# Exploring a minibinder for a Helicobacter polysaccharide deacetylase

Target, a polysaccharide deacetylase from Helicobacter: MFFGNIGEIDLENPSSYQKIFLTFDIDWASDEVLEYCIDIIEKANVKATWFVTHETPLLERLRANPNFELGIHPNFNPLLEGDFTYGKNYKEVLKHFLNIVPEAKSMRSHCLGISSRILQEAKNLGITHESNICIPAMAAGGGGYFEALY

Starting binder, 91 residues: MRRRRRRAAFLLVLSFKFKGKPKPKKLEERFEALIEFARENYPRLRAVLNSDDEEKVEELRKEMKEYFGIDDDDDEGLVSIHIIMFRRDDS

A model of the two together, with the target as the first chain:
Amino acid sequence: MFFGNIGEIDLENPSSYQKIFLTFDIDWASDEVLEYCIDIIEKANVKATWFVTHETPLLERLRANPNFELGIHPNFNPLLEGDFTYGKNYKEVLKHFLNIVPEAKSMRSHCLGISSRILQEAKNLGITHESNICIPAMAAGGGGYFEALY
Amino acid sequence: MRRRRRRAAFLLVLSFKFKGKPKPKKLEERFEALIEFARENYPRLRAVLNSDDEEKVEELRKEMKEYFGIDDDDDEGLVSIHIIMFRRDDS
């Protein structure tokens, strides 16, 4: 299979990362939009990682597909502005998103908000894989980085 | 556990972010093209990603960017192509 899931990457096994990783930042999309995307990707029958932002009945559909991995898509930016919508600190924000997807082992922060402190908290909470994408991607000579936390 | 220092490795990460309410048929066409490109080019993609050759990897990234027409004018949902070097583990 030439498609892989982010949570399958094992840095000791090159075949695990010599693949194409199709990823989706759900970004609070409506059920209508998310359902269209799921229909298309299920028809393609390829592995994909879905970084989840919110509770929706469609999560059970994603969980039911063995090709799909669910990760979390935490938004830490409100904290920087004193907005506690997702929690009052990094740990609470991570727990908010992990409450939605308690099985998640992979994460990608929304809008590149990441730090060594956040990564350490994520590791303590069971996250083992972190895949960040820079914006704009093309200007950064590859547009992101991957971090193993295991 | 006695290992050589890890060298740079390349990940081909295709990222989609939802923007607004894209038209279903256009979204479907875009994903189908992406999947078909990957299937048609799999042996070459794998060979380049297995290489130590950053220039070949960069050429692949540019080719994919041009093939999918990734630019700032895209209203239908963003598809980004990222080739990510993971951190070297020198410790």

The site centres on a target strand, Phe21 to Asp25, which pairs with the binder's first strand through backbone hydrogen bonds. The binder's adjoining loop and helix cover a largely hydrophobic surface that includes target Tyr36, Cys37 and Ile40, while its second strand reaches target Ile133 and Phe146.

All structures and binding outcomes here are computed, with nothing measured experimentally. Each trial mutates the reference, the best binder so far, and its mutations carry forward only if it becomes the new reference.

## Trial 1: A9Q, F10V

Q: Binder Ala9 rests on target Tyr17, which binder Phe10 only grazes. What happens to binding if we go with A9Q and F10V?

A: Predicted binding gets weaker. Binder Gln9 still meets that tyrosine, while Val10 has no lasting contact. These small differences do not explain the decline.

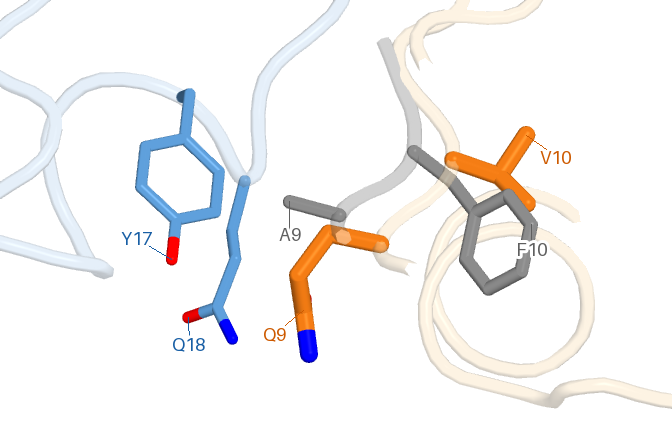
A9Q and F10V near target Tyr17 and Gln18, with old side chains gray, new ones orange and target residues blue. Throughout, dashed lines are the polar contacts of just the one model drawn; a bond that most other predictions lack is treated as absent in the text.

## Trial 2: E28D, L49F, F86R, R87Q

Q: Binder Glu28 touches target Ile40, and binder Phe86 lies against target Leu11, Tyr17 and Phe146. Binder Leu49 and Arg87 contribute little contact. Do these mutations help or harm?

A: They harm predicted binding severely, and the binder can no longer be placed reliably. Putting charged arginine into a hydrophobic patch with F86R is one plausible cause.

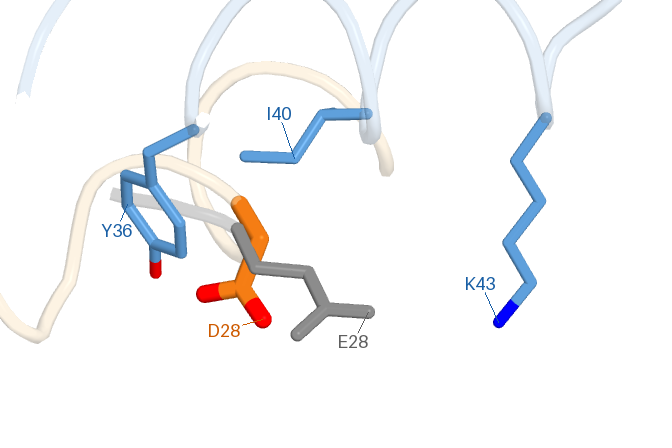
E28D near target Tyr36, Ile40 and Lys43.

## Trial 3: E28R

Q: Glu28, on the binder's helix, leans on target Ile40. Does the E28R variant hold on more tightly?

A: Seemingly yes, by prediction, and it becomes the reference. Arginine keeps that contact, and binder Leu34 and Arg46 now reach target Phe3 and Gln18, respectively. Local charge does not explain the gain, since the nearby target Lys43 is also positive.

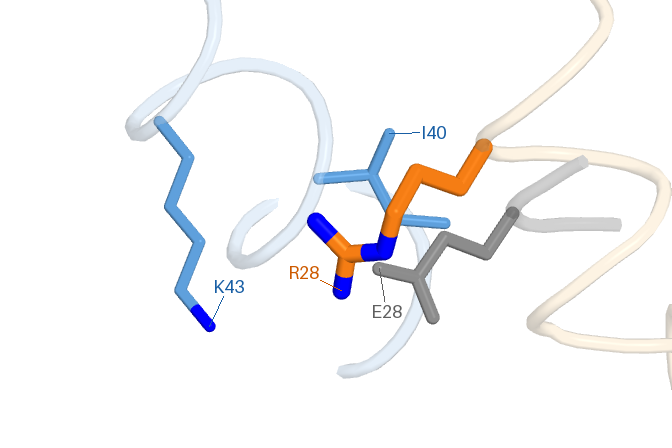
E28R beside target Ile40 and Lys43.

## Trial 4: A9D, F18M, L49R, F86Y

Q: Binder Phe18 fills a pocket running from target Phe24 to Cys37. Binder Ala9 and Phe86 share target Tyr17, and binder Leu49 brushes target Lys19. What happens when the binder carries these four mutations?

A: Predicted binding deteriorates sharply. The binder shifts, its Met18 retains only target Cys37, and its Leu11 loses its packing. Binder Tyr86 finds new partners, including a hydrogen bond to target Ser131, but these apparently cannot offset the lost hydrophobic contact.

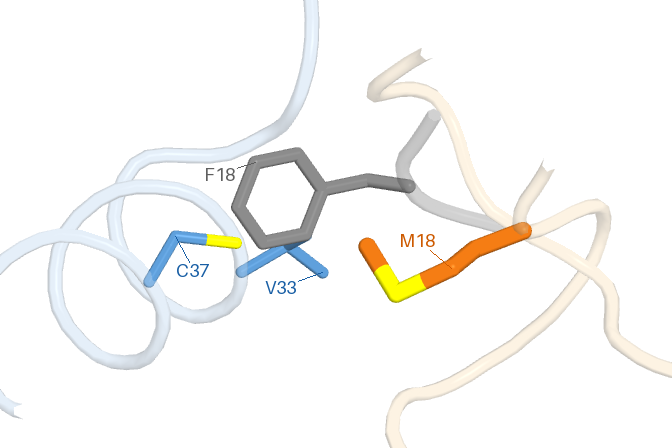
F18M near target Val33 and Cys37, with the old binder overlaid on the new pose.

## Trial 5: L11W, L12Y, A38I, R46Q

Q: Binder Leu11 nestles among target Ile9, Tyr17 and Phe146. Binder Leu12, Ala38 and Arg46 touch target Ile20, Phe3 and Gln18, respectively. What happens if we go with this set?

A: Modelled binding gets much weaker. In a shifted pose, binder Trp11 meets target Phe21 instead, Tyr12 of the binder keeps only its backbone pairing, and its Gln46 disengages. The larger rings may fit poorly where the leucines sit.

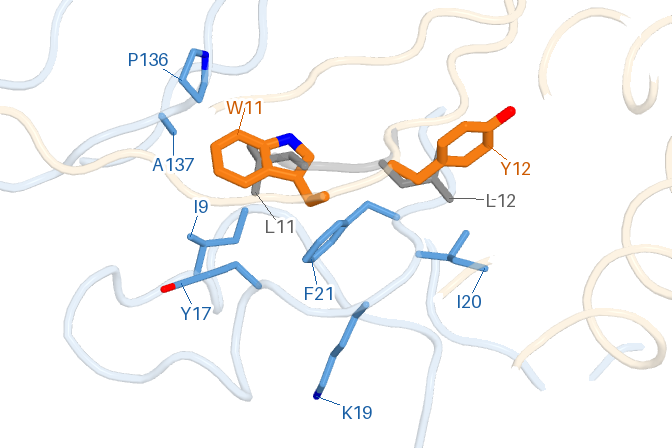
L11W and L12Y among target Ile9, Tyr17, Ile20 and Phe21.

## Trial 6: L14V, F18L

Q: Binder Leu14 contacts target Ile20 and Leu22, while binder Phe18 occupies the pocket around target Ile26, Ala29 and Cys37. Does shrinking both help or harm?

A: It helps predicted binding, giving a new reference. Binder Val14 gives up its packing but keeps its backbone bonds. Binder Leu18 retains those pocket partners and adds a backbone hydrogen bond with target Asp25. Smaller side chains may let the strands pair further along.

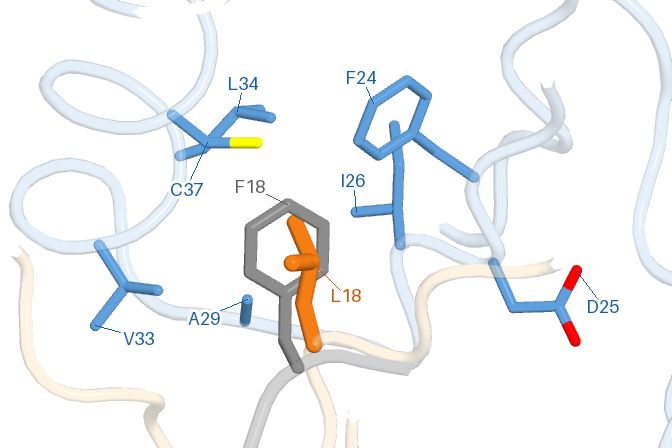
F18L among target Asp25, Ile26, Ala29 and Cys37.

## Trial 7: P24L

Q: Pro24, early in the binder's helix, sits against target Tyr36. Does the P24L variant hold on more tightly?

A: Seemingly not; its predicted grip stays similar, so the reference stands. Leucine touches the same tyrosine and hydrogen-bonds to it through the backbone, while binder Pro22 loses its own such bond. The exchange may simply cancel out.

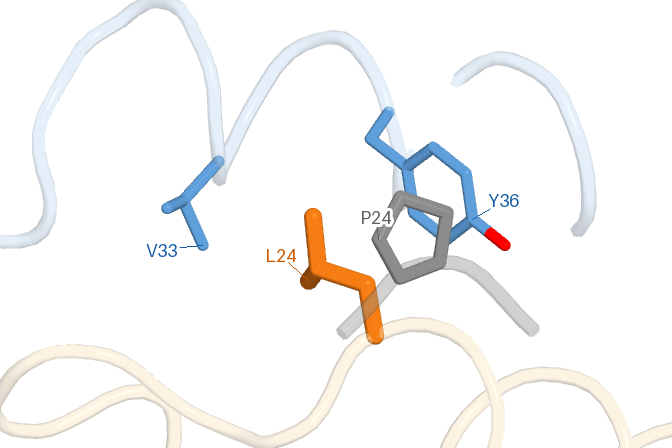
P24L beside target Val33 and Tyr36.

## Trial 8: F16Y, R46E

Q: Binder Phe16 covers target Leu22 and Phe24, and binder Arg46 hydrogen-bonds to target Gln18. What happens when the binder carries F16Y and R46E?

A: Binding is predicted to deteriorate greatly. Binder Tyr16 preserves the ring's contacts, but Glu46 lets go of the target. A hydroxyl in nonpolar surroundings, the lost glutamine contact, or both could be responsible.

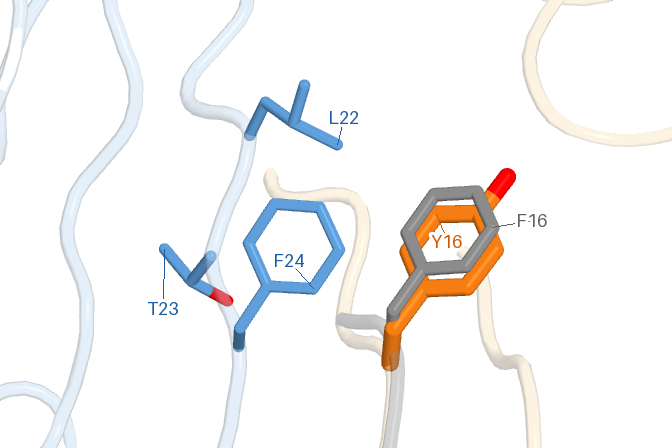
F16Y beside target Leu22, Thr23 and Phe24.

## Trial 9: V14I, L18K, R39Q, F86M

Q: Binder Val14 pairs with target Phe21 and Thr23, and binder Leu18 sits in the pocket. Binder Arg39 touches target Phe2, and binder Phe86 meets target Leu11 and Tyr17. What happens if we change all four?

A: Computed binding gets far weaker. The strand pairing slips, with binder Ile14 now bonding to target Thr23 and Asp25, and binder Lys18 lies outside the pocket. The cost of burying a charge may drive this slide.

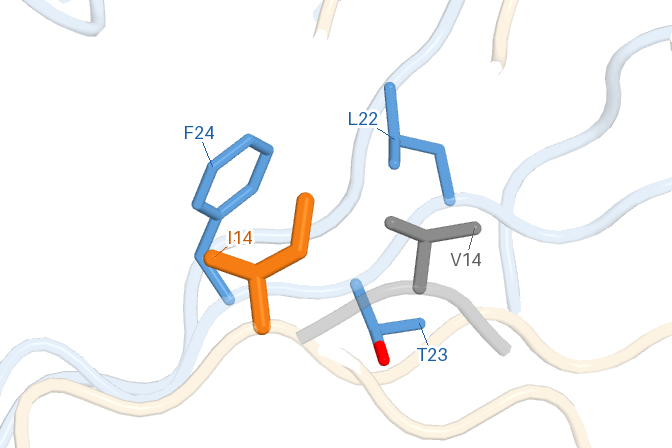
V14I near target Leu22, Thr23 and Phe24, with the old binder overlaid on the new pose.

## Trial 10: S15T, Y42F, R46V, R87I

Q: Binder Ser15 hydrogen-bonds to target Arg108, and binder Tyr42 and Arg46 do so to target Gln18. Binder Arg87 has no stable partner. Do these mutations help or harm?

A: They help, according to the prediction, and all four enter the reference. Binder Thr15 bonds to target Thr23 and Arg108, while binder Phe42 spreads across target Phe2, Lys19 and Ile20. Binder Val46 still touches target Gln18, and binder Ile87 makes only glancing contact. Better nonpolar packing is a likely reason, though no single mutation can take credit.

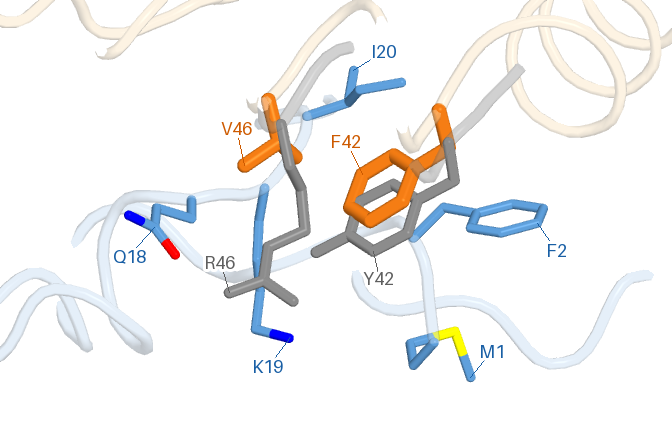
Y42F and R46V near target Phe2, Gln18, Lys19 and Ile20.

## Trial 11: L18V, I84F, F86R, I87V

Q: Binder Leu18 holds the pocket, and binder Ile84 touches target Ile133. Binder Phe86 covers target Leu11, Tyr17 and Phe146, the last also grazed by binder Ile87. Does this variant hold on more tightly?

A: Seemingly not; its modelled grip loosens greatly. The pose shifts, and although binder Val18 contacts much of the pocket, binder Arg86 keeps only target Leu11. As in trial 2, F86R is a suspect, but it is not tested alone.

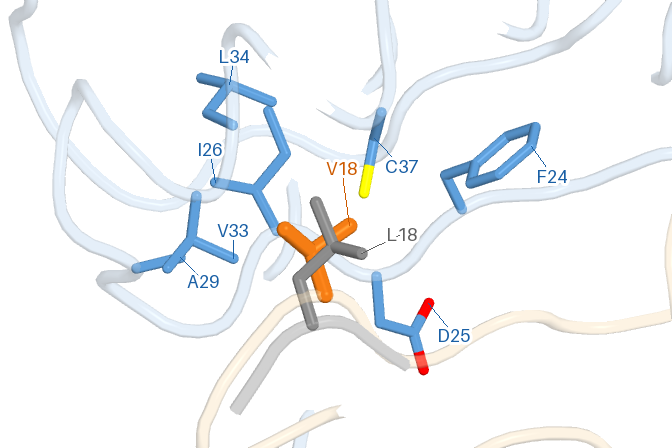
L18V among target Phe24, Ile26, Ala29 and Cys37.

## Trial 12: F16P, K19R, P24Y, L27W

Q: Binder Phe16 pairs with target Thr23 and Asp25, and binder Lys19 touches target Asp27. Binder Pro24 and Leu27 both meet target Tyr36. What happens when the binder carries these mutations?

A: Predicted binding deteriorates badly. The binder moves, its Pro16 loses the strand pairing, and its Arg19 and Trp27 find no steady partners. Proline lacks a backbone amide hydrogen, so it probably disrupts the sheet.

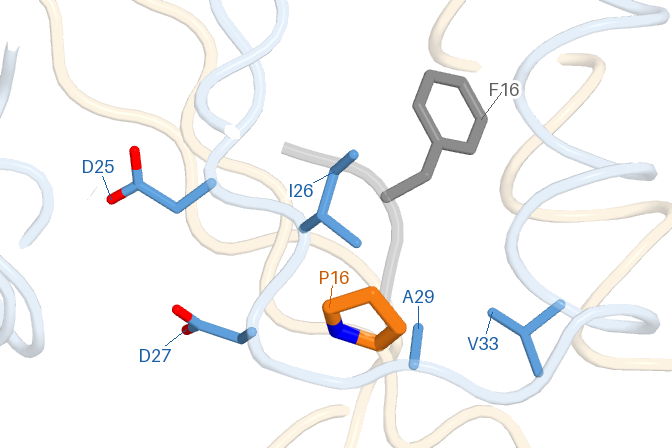
F16P near target Asp25, Ile26 and Ala29, with the old binder overlaid on the new pose.

## Trial 13: V13L, L18Y, L27M, V46F

Q: Binder Val13 skims the target strand, and binder Leu18 occupies the pocket. Binder Leu27 rests on target Tyr36, Cys37 and Ile40, and binder Val46 on target Gln18. What happens if we go with these replacements?

A: Expected binding gets much weaker. The binder adopts a different pose, with its Leu13 on target Ile133 and its Tyr18 disengaged. Tyrosine's hydroxyl may suit the pocket poorly, although the rearrangement obscures the cause.

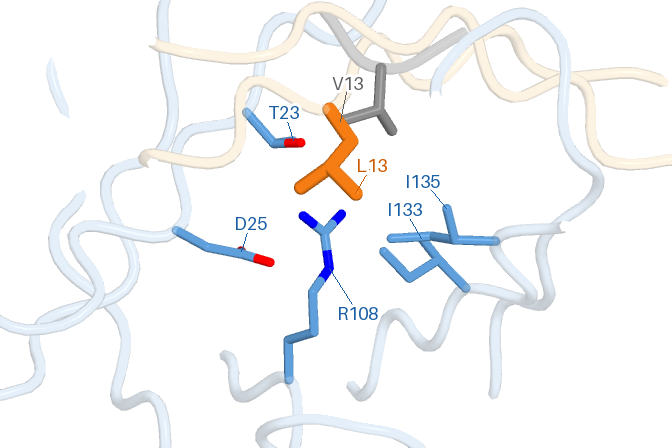
V13L near target Thr23, Arg108 and Ile133, with the old binder overlaid on the new pose.

## Trial 14: I83H

Q: Ile83, on the binder's second strand, has no lasting target contact. Does I83H help or harm?

A: It harms predicted binding. Histidine only brushes the target's glycine-rich loop around Gly141, while binder Thr15 and Phe42 lose packing against target Arg108 and Ile20, respectively. The effect may be indirect, through how the binder's strands sit.

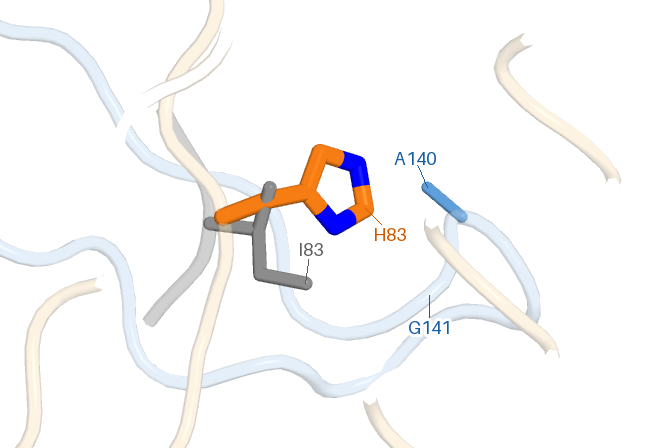
I83H near target Ala140 and Gly141.

## Trial 15: L27V, F42Y

Q: Binder Leu27 spans target Tyr36, Cys37 and Ile40, while binder Phe42 covers target Phe2, Lys19 and Ile20. Does the L27V and F42Y variant hold on more tightly?

A: Seemingly not; its computed grip loosens. Binder Val27 no longer reaches target Tyr36, and binder Tyr42 trades target Lys19 and Ile20 for a bond to the backbone of target Gln18. That bond may not repay the lost packing.

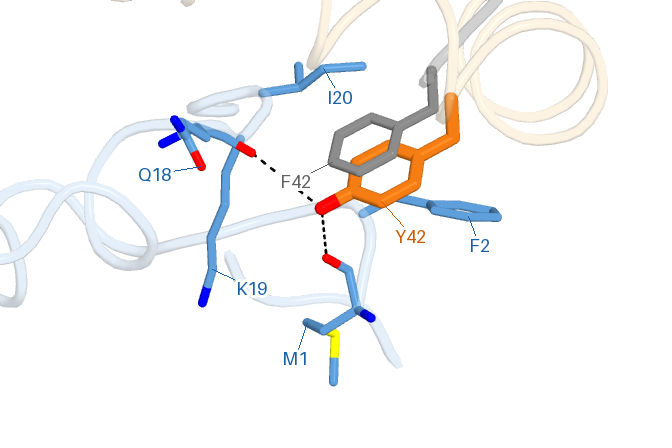
F42Y near target Phe2, Gln18, Lys19 and Ile20.

## Trial 16: V14A, L18F, P22H, K23Q

Q: Binder Val14 and Leu18 pair with the target strand. The backbone of binder Pro22 bonds to target Tyr36, which binder Lys23 grazes. What happens when the binder carries this set?

A: Modelled binding deteriorates steeply. Binder Ala14 stays paired, Phe18 fills the pocket and Gln23 meets the tyrosine. However, the pose shifts, binder His22 lacks proline's bond, and binder Thr15 loses target Arg108. A fuller pocket apparently cannot make up for disruption elsewhere.

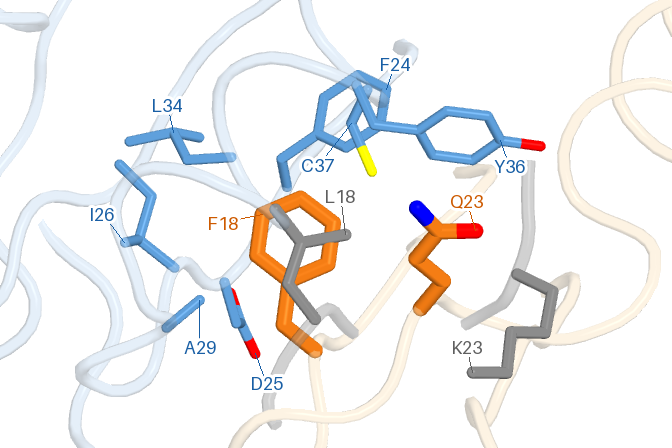
L18F and K23Q near target Phe24, Ile26, Tyr36 and Cys37.

## Trial 17: L12F, F42D

Q: Binder Leu12 and Phe42 share target Ile20, and the ring also covers target Phe2 and Lys19. What happens if we go with L12F and F42D?

A: Predicted binding gets far weaker. Binder Phe12 preserves leucine's contacts, but binder Asp42 scarcely reaches target Phe2. A short, charged side chain probably leaves this hydrophobic patch poorly covered.

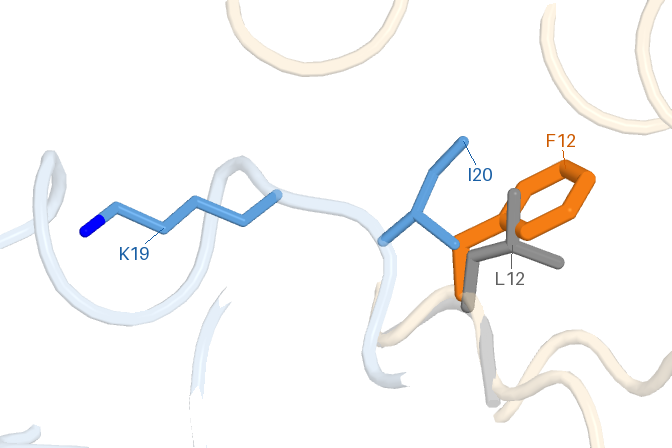
L12F beside target Lys19 and Ile20.

## Trial 18: R28T, I35V, I83F, I84F

Q: Binder Arg28, Ile35 and Ile84 touch target Ile40, Phe3 and Ile133, respectively, while binder Ile83 has no regular partner. Do these mutations help or harm?

A: Neither, really; predicted binding stays level and the reference stands. In the binder, Thr28 makes fainter contact, Val35 keeps its partner and Phe83 remains unengaged, while Phe84 moves to target Asn132 and Cys134. These positions may be tolerant, or their effects may offset one another.

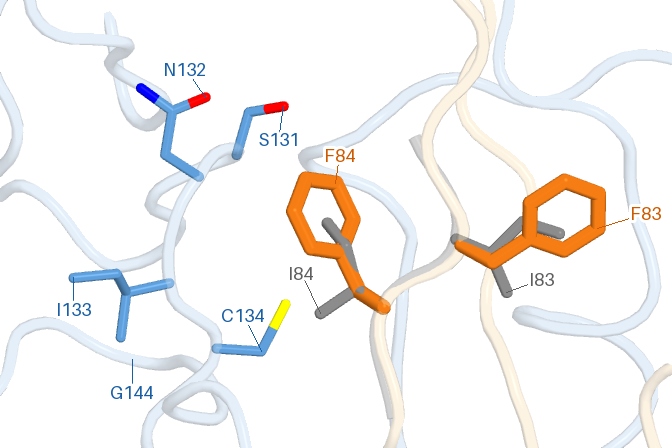
I84F and I83F near target Asn132, Ile133, Cys134 and Gly144.

## What this target wants from a binder

The best design comes from trial 10. It carries L14V, S15T, F18L, E28R, Y42F, R46V and R87I, and is predicted to bind far better than the start, with a confidently modelled interface.

Final binder: MRRRRRRAAFLLVVTFKLKGKPKPKKLRERFEALIEFARENFPRLVAVLNSDDEEKVEELRKEMKEYFGIDDDDDEGLVSIHIIMFIRDDS

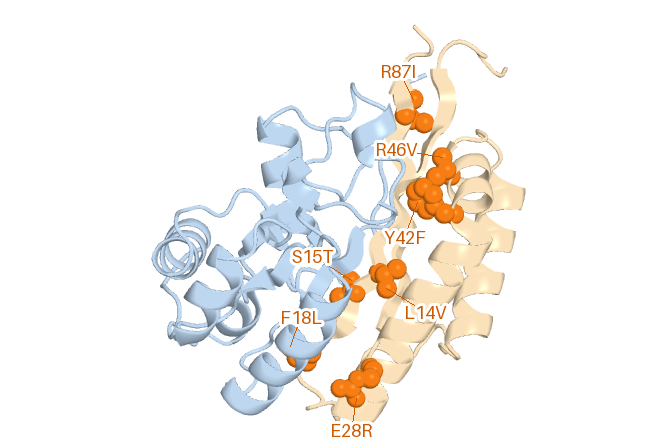
The final complex, with the target pale blue, the binder pale orange and side chains that differ from the start as orange spheres.

The predictions favor an intact binder strand, with positions 12, 14, 16 and 18 bonding to the backbone of target Phe21, Thr23 and Asp25. Along it, they favor leucines at binder positions 11 and 12, valine at 14, a hydrogen-bonding threonine at 15, phenylalanine at 16 and a moderately sized hydrophobic residue, leucine, at 18.

Around that strand, they favor nonpolar cover: binder Leu27 and Phe31 on the target helix, binder Phe42 on target Phe2 and Ile20, and binder Phe86 on target Leu11, Tyr17 and Phe146. Arginine at binder position 28 is the only predicted gain isolated by a single mutation.

The predictions disfavor binders with proline at 16, charge at 18, 42 or 86, bulky rings at both 11 and 12, or histidine at 83. Except for the last, these warnings are inferred from combined mutations.